# Mutations in a minibinder against a bacterial MaoC family dehydratase

The starting design was a 65-residue minibinder with four strands and a helix, modeled against a bacterial MaoC family dehydratase.

Target sequence: MTNPWTSVPSVRRCGAPNPSRRASTVVDYDPALIGKVFEITEPVTVTPEMIRNFCEALGETNPLYTDEQAAKNGPYGGIVAPPAFAITFRNGRHFFQNIPRFGRSGFDAGKDVEFVSPIRPGDQVTLNSSVKEIYEKTGRSGSMVFVVVRSTLKNQRGEVVAHIDHRFMHRA

Starting binder: MFFWRFKRASPSLRPAYEANHATMRLDPIERRGDETLYRARARYRDADGEEREVTGIVVLEEIEV

Structure prediction before any mutation:
């Protein structure tokens, strides 16, 4: 079923005659989109096995993440995941359907990740996604429209554990 | 439900993996089926409180759970 965000207006170029727009091209979109959460994923329950598997894959040996007894006596009172574990979570099945479109599809232009607080076994993690920014850049190959979607990872207490900004690029 | 698995990560990135408040920028290099390769640039604060930047490659693989 469609998300209410699937009807987001398409990008239109504003007129060139406006002098305030000569230095840059302004993308036409509904400003009410900025900051409005359009998807909250189903919770993922973090297990000790998930943390162990992550650590094994990266050769992580720090006892805070790998040794229950050492971690119990450590600063967190138990095992925590390394901060980078946060980037293993994925947005929901309809994530792309809810992003403003400026053509048929956009290209993955990268991610920016900020680790905020540790993830623990038993945490239930959701991704809460909203459009953070839409902007246009002009290069040698023409205009590009960038859509930045922020997925904020939250635990079952509503605490932020990480932010993941996804950048998508569309050519005009 | 899909889950990402780190298939490979450059050892140079390890200090950033372990730092709270670290940031990473992942720029895509190539997608191969269920894998995507990224060039990673990570910033973290070391034990002396100085900000450091490290780079490497990260390979993420989709896993169904």

The binder's first strand and helix covered a largely hydrophobic patch including target F54, L58, A84 and I87. Its second strand and the preceding loop made backbone hydrogen bonds with target K111, V113 and F115. All structures and binding effects here were computed, and none was tested experimentally.

Each variant was made from the baseline, the best design to that point, and compared with it. Mutated positions always belong to the binder.

## F to E at position 2, F to K at 3, F to M at 6

Binder F2 grazed target R90, F3 met M50, F85, T88 and F89, and F6 covered F54, L58, I87 and T88. For predicted binding, these mutations were harmful. Binder E2 formed a salt bridge with target R90, but K3 made only glancing contacts and M6 lost target T88. The lost packing probably outweighed the new charge pair.

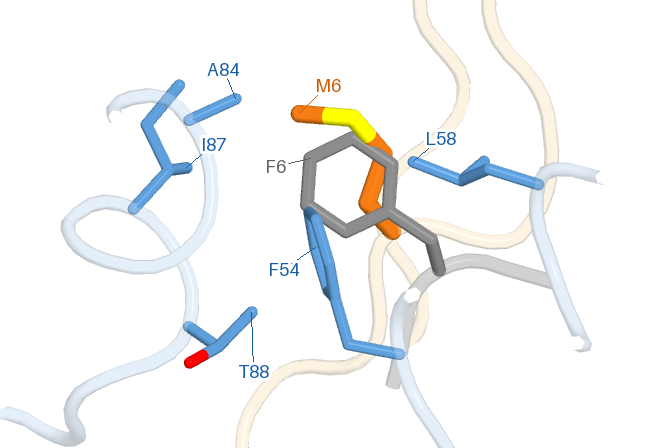
F to M at position 6, old side chain gray and new orange, with target F54, L58, I87 and T88 in blue. Dashes in these pictures mark polar contacts in a single prediction; only those that persist from model to model count as bonds in the text.

## Y to W at position 38

Binder Y38 hydrogen-bonded to target D108 and K111. I'd call tryptophan here neutral for predicted binding. It only brushed both residues, suggesting that those bonds contributed little.

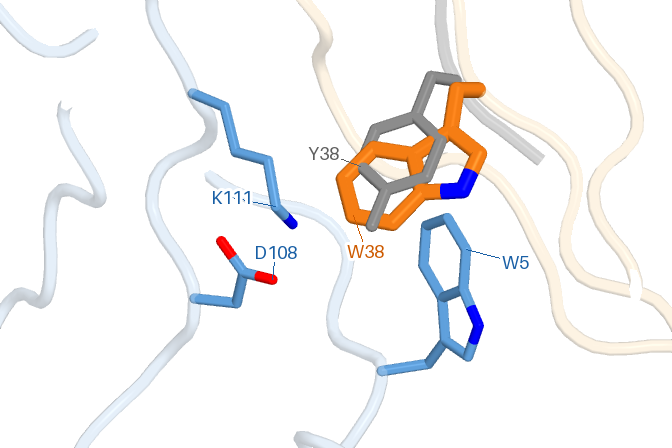
Y to W at position 38, with target D108 and K111.

## W to Y at position 4

Binder W4 lay against target T88 and R90, sharing a backbone hydrogen bond with T88. With tyrosine, the complex was predicted to be much more stable, and this variant became the baseline. Y4 kept those contacts and added packing and a hydrogen bond with target K111. The smaller ring and its hydroxyl may have suited this partly polar site better.

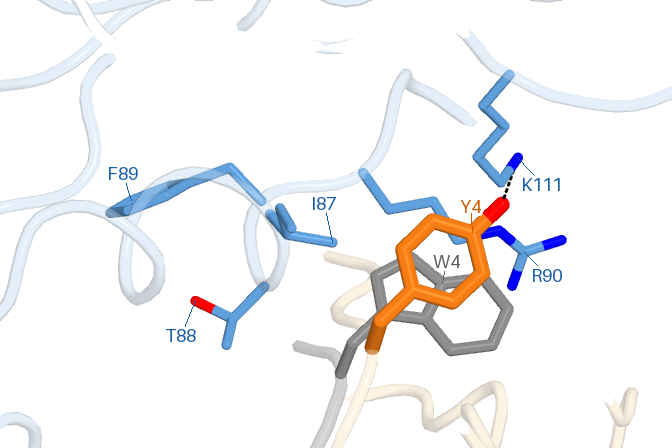
W to Y at position 4, with target T88, R90 and K111.

## E to H at position 18

Binder E18 touched target Y65 and the like-charged E60. For modeled binding, histidine was harmful. It hydrogen-bonded to target N62, but binder Y17 lost its backbone bond to target A84, possibly costing more than the relief of repulsion gained.

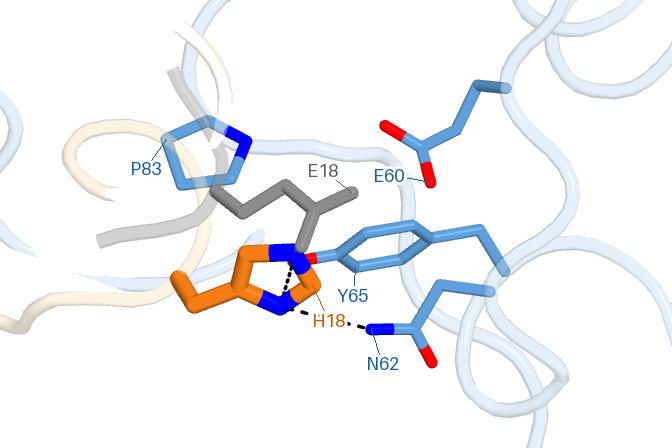
E to H at position 18, with target E60, N62 and Y65.

## L to F at position 26

Binder L26 met target K111 through packing and a backbone hydrogen bond. I'd call phenylalanine neutral for expected binding. It kept the bond and reached target I87, which binder L60 released, perhaps an even trade.

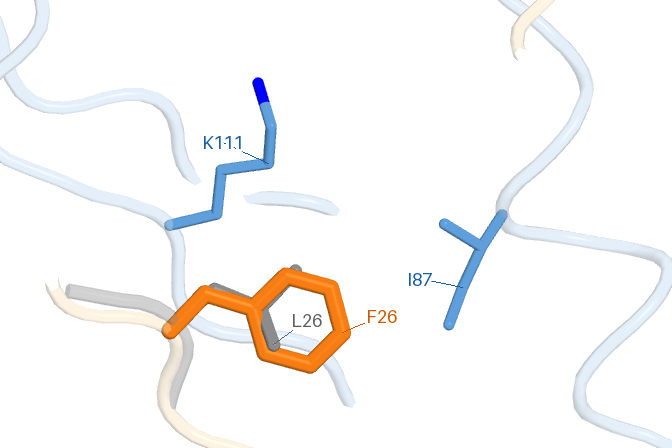
L to F at position 26, with target I87 and K111.

## Y to F at position 17

Binder Y17 rested on target A84 and bonded to its backbone. With phenylalanine, the complex was predicted to be more stable, and the mutation was carried forward. F17 retained both interactions and added target L58. Removing the hydroxyl probably suited these nonpolar neighbors.

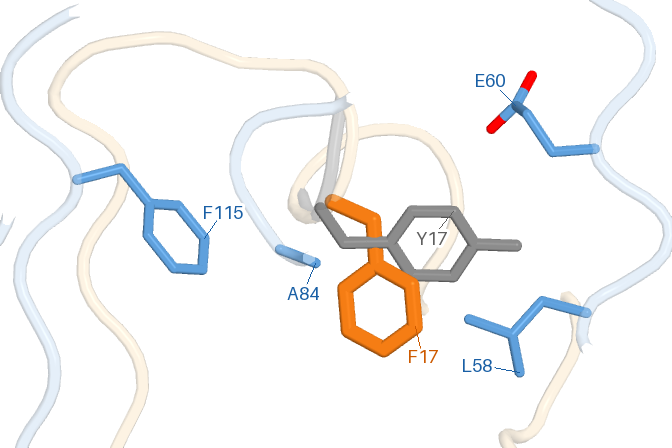
Y to F at position 17, with target L58 and A84.

## F to L at position 6, P to G at 28, L to E at 60

Binder F6 covered the hydrophobic patch, P28 met target A109 and G110, and L60 grazed target I87. For predicted binding, the combination was very harmful. L6 lost target I87 and T88, and G28 kept little contact. Binder E60 formed a salt bridge with target K111, which lost its hydrogen bond to binder Y4. Reduced packing and a more flexible strand may both have contributed.

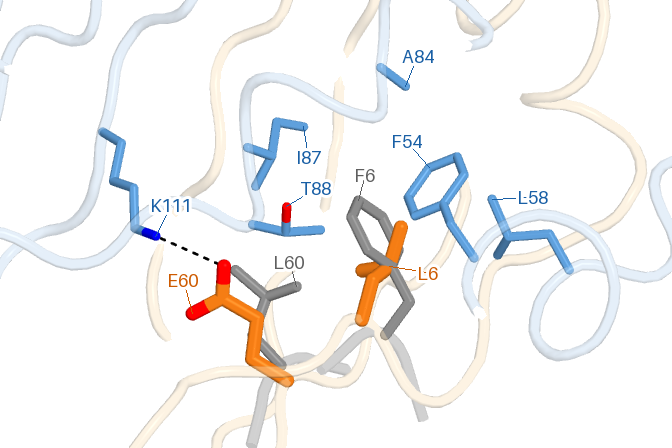
F to L at position 6 and L to E at 60, with target F54, L58, I87 and K111.

## F to I at position 6

Binder F6 contacted target F54, L58, I87 and T88. I'd call isoleucine neutral for computed binding. It retained all but T88, suggesting that hydrophobic coverage here did not require a ring.

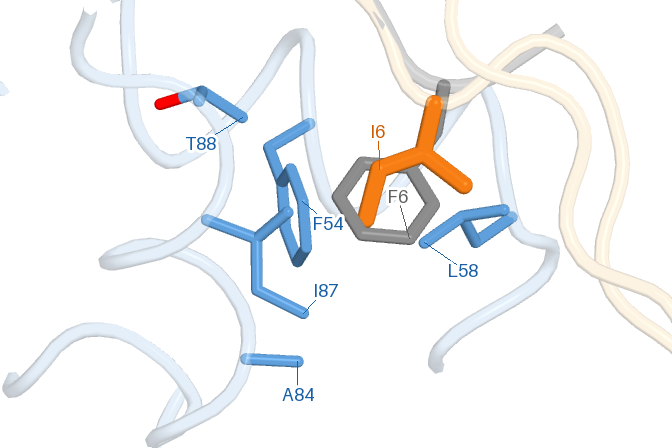
F to I at position 6, with target F54, L58, I87 and T88.

## H to F at position 21

Binder H21, in a loop, touched target V116 and bonded to the backbone of F115. With phenylalanine, the complex was predicted to be less stable. The local contacts persisted, and mixed changes elsewhere offered no clear explanation.

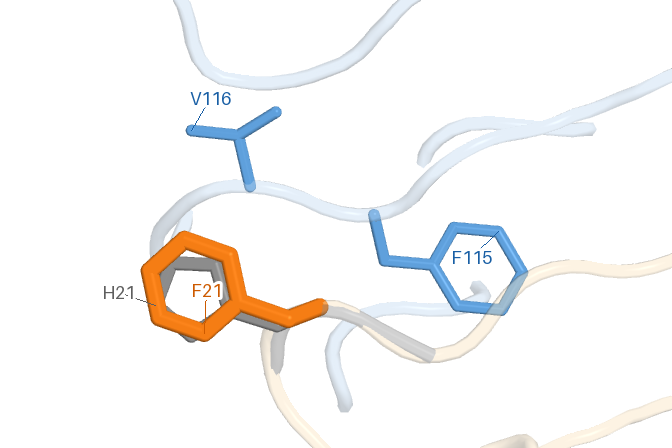
H to F at position 21, with target F115 and V116.

## F to L at position 3, E to V at 18, M to L at 24

Binder F3 touched target V44, M50 and F89, E18 sat against target E60 and Y65, and M24 bonded to the backbone of target V113. For predicted binding, the combination was beneficial, and it became the baseline. L3 kept target V44 and F89, V18 kept its packing without the negative charge, and L24 added target F115. Binder Y4 lost its hydrogen bond to target K111. Relief of repulsion may have helped, though the mutations acted together.

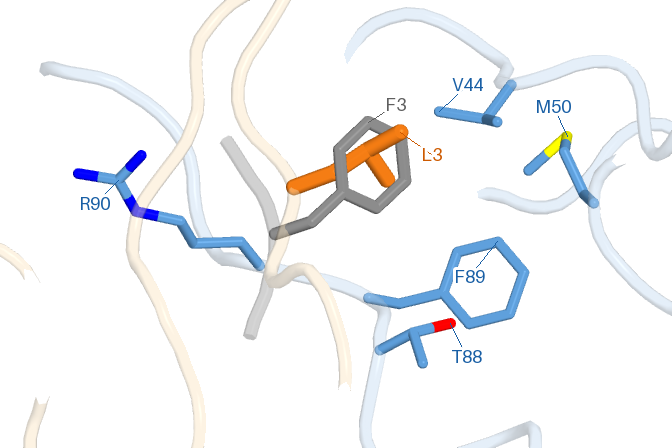
F to L at position 3, with target V44, M50 and F89.

## F to Y at position 2, Y to I at 4, L to E at 60

Binder F2 lay on target R90, G92 and R93, Y4 on target T88 through R90, and L60 on target I87. I'd call this set a heavy loser for predicted binding. Y2 moved to target T2, I4 moved to target N91 and F96, and binder E60 paired with target K111. The first strand appeared to have slipped from its site.

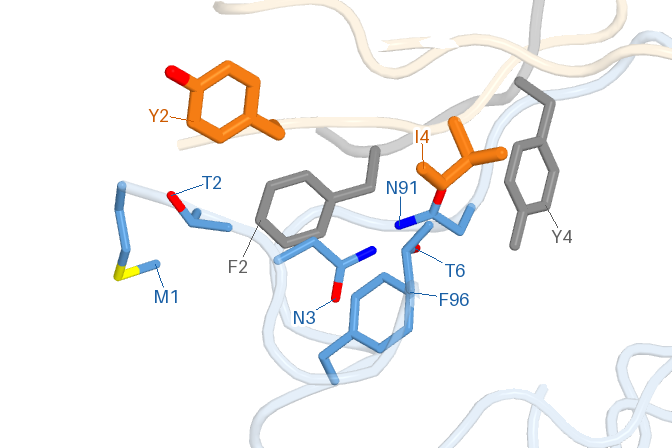
Y to I at position 4 and F to Y at 2, with target T2, N91 and F96 and the old binder overlaid on the new pose.

## F to V at position 17

Binder F17 packed against target F54, L58, A84 and I87. With valine, the complex was predicted to be far less stable. V17 kept target L58 and A84 but was probably too short to fill the site.

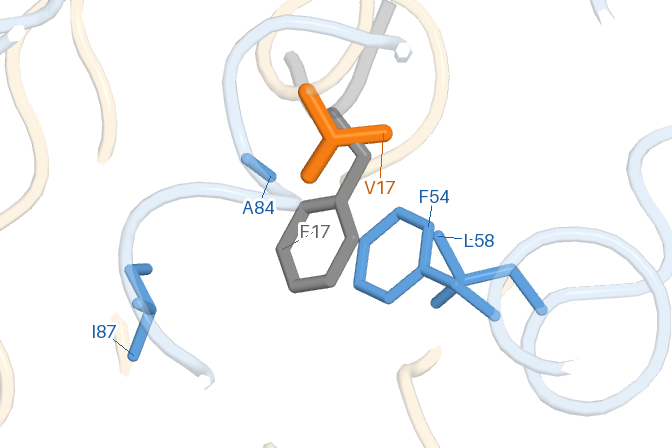
F to V at position 17, with target F54, L58, A84 and I87.

## A to M at position 19, A to R at 22, L to W at 24

Binder A19 brushed target P83 and F115, while binder A22 and L24 rested on F115. For modeled binding, these enlargements were very harmful. Together they reached target Y76, P83, A84, I87 and P118, but binder F17 lost I87 and binder N20 lost its hydrogen bond to Y76. The added bulk may have displaced better contacts.

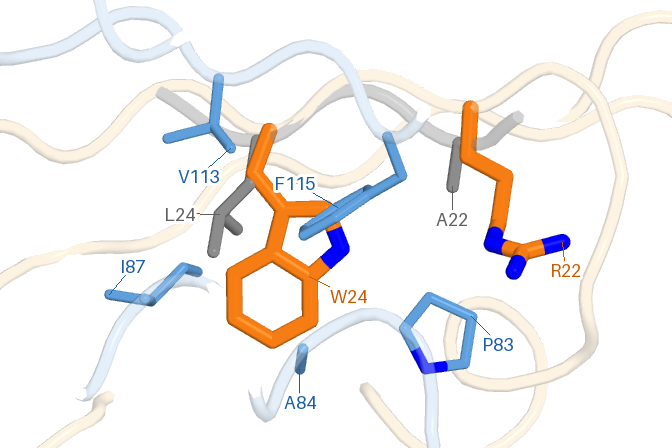
L to W at position 24 and A to R at 22, with target P83, I87 and F115.

## F to L at position 2, R to E at 14, Y to V at 38

Binder F2 met the target's R90 loop, R14 bonded to the backbone of target L58, and Y38 touched target K111. I'd call this set a loser for expected binding. L2 preserved the loop contacts, but E14 lost the hydrogen bond and sat near target E60, while V38 made no lasting contact. Charge repulsion was one plausible cause.

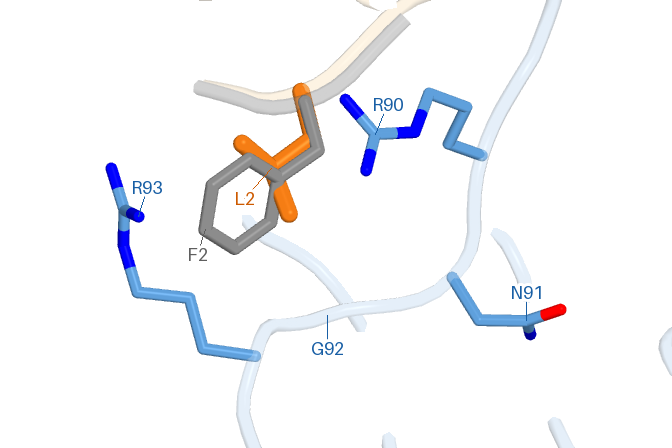
F to L at position 2, with target R90, G92 and R93.

## L to M at position 24

Binder L24 touched target F115 and bonded to the backbone of V113. With methionine restored, the complex was predicted to be about as stable as before. Both interactions survived, suggesting that the earlier combined gain owed more to position 3, position 18 or both.

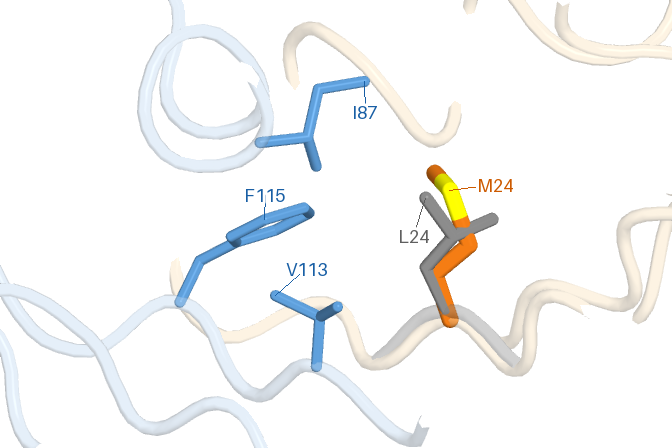
L to M at position 24, with target V113 and F115.

## F to M at position 17

Binder F17 spanned target F54, L58, A84 and I87. For predicted binding, methionine was inconsequential. It retained the same partners as valine, target L58 and A84, so contacts alone did not explain the difference. Its longer side chain may have filled the space better.

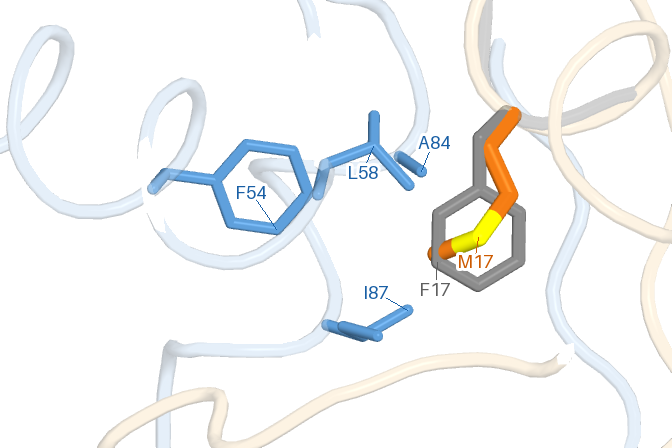
F to M at position 17, with target F54, L58, A84 and I87.

## F to D at position 2, Y to W at 4, R to Y at 5

Binder F2 and Y4 lay along the target segment from T88 to R93, while binder R5 had no consistent partner. I'd call these mutations a major loser for predicted binding. The pose shifted: D2 disengaged, W4 only grazed target R90, and Y5 packed against it instead. Disrupting positions 2 and 4 together may have unseated the strand.

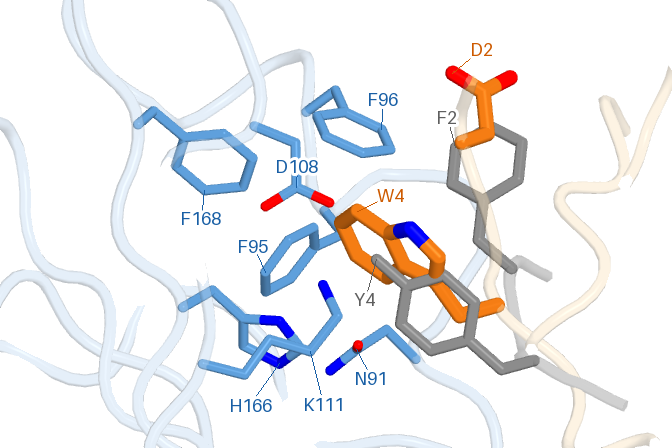
Y to W at position 4 and F to D at 2, with target N91, F95 and F96 and the old binder overlaid on the new pose.

## F to V at position 6, A to H at 22, V to Y at 58

Binder F6 covered target F54, A57 and L58, A22 met target F115, and V58 skimmed target I87. With these mutations, the complex was predicted to be much less stable. V6 traded target A57 for I87, which binder Y58 also contacted, and H22 added target P83. Binder F2 and Y4 lost some loop contacts, perhaps because crowding moved the first strand.

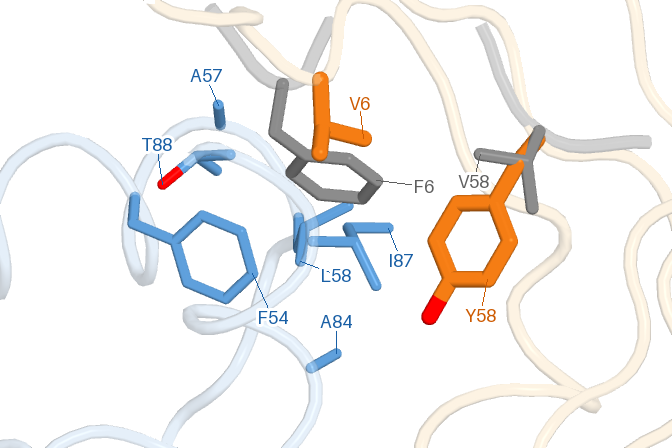
F to V at position 6 and V to Y at 58, with target F54, A57, L58 and I87.

## The resulting design and the target's preferences

The best design carried F to L at position 3, W to Y at 4, Y to F at 17, E to V at 18 and M to L at 24. Its predicted binding was far better than that of the start.

Final binder: MFLYRFKRASPSLRPAFVANHATLRLDPIERRGDETLYRARARYRDADGEEREVTGIVVLEEIEV

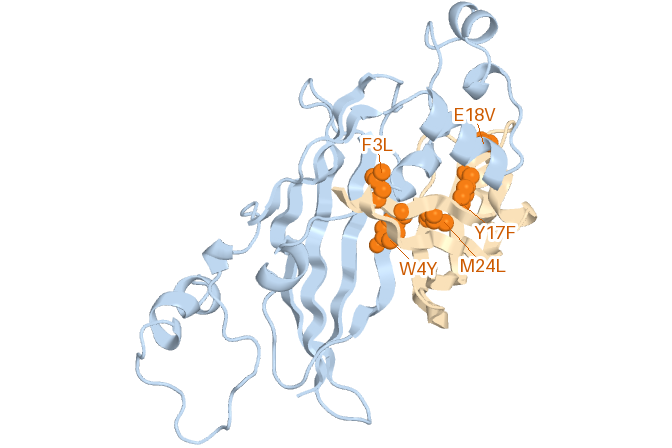
The final complex, with the target pale blue, the binder pale orange and side chains that differ from the start as orange spheres.

The predictions favored tyrosine over tryptophan at position 4, beside target T88 and R90, and a sizable nonpolar residue at position 17, either phenylalanine or methionine. Position 6 covered the neighboring hydrophobic surface about equally well as phenylalanine or isoleucine. Leucine at 3 and valine at 18 were favored within a combination. The second strand paired with the target backbone and tolerated leucine or methionine at 24 and leucine or phenylalanine at 26.

The predictions disfavored valine at 17, histidine at 18 and phenylalanine at 21. Acidic residues at 2, 14 or 60 and bulky residues at 22 also appeared only in poorer variants, though always alongside other mutations. Overall, the models favored preserving hydrophobic packing and the first strand's placement over adding salt bridges or bulk at their expense.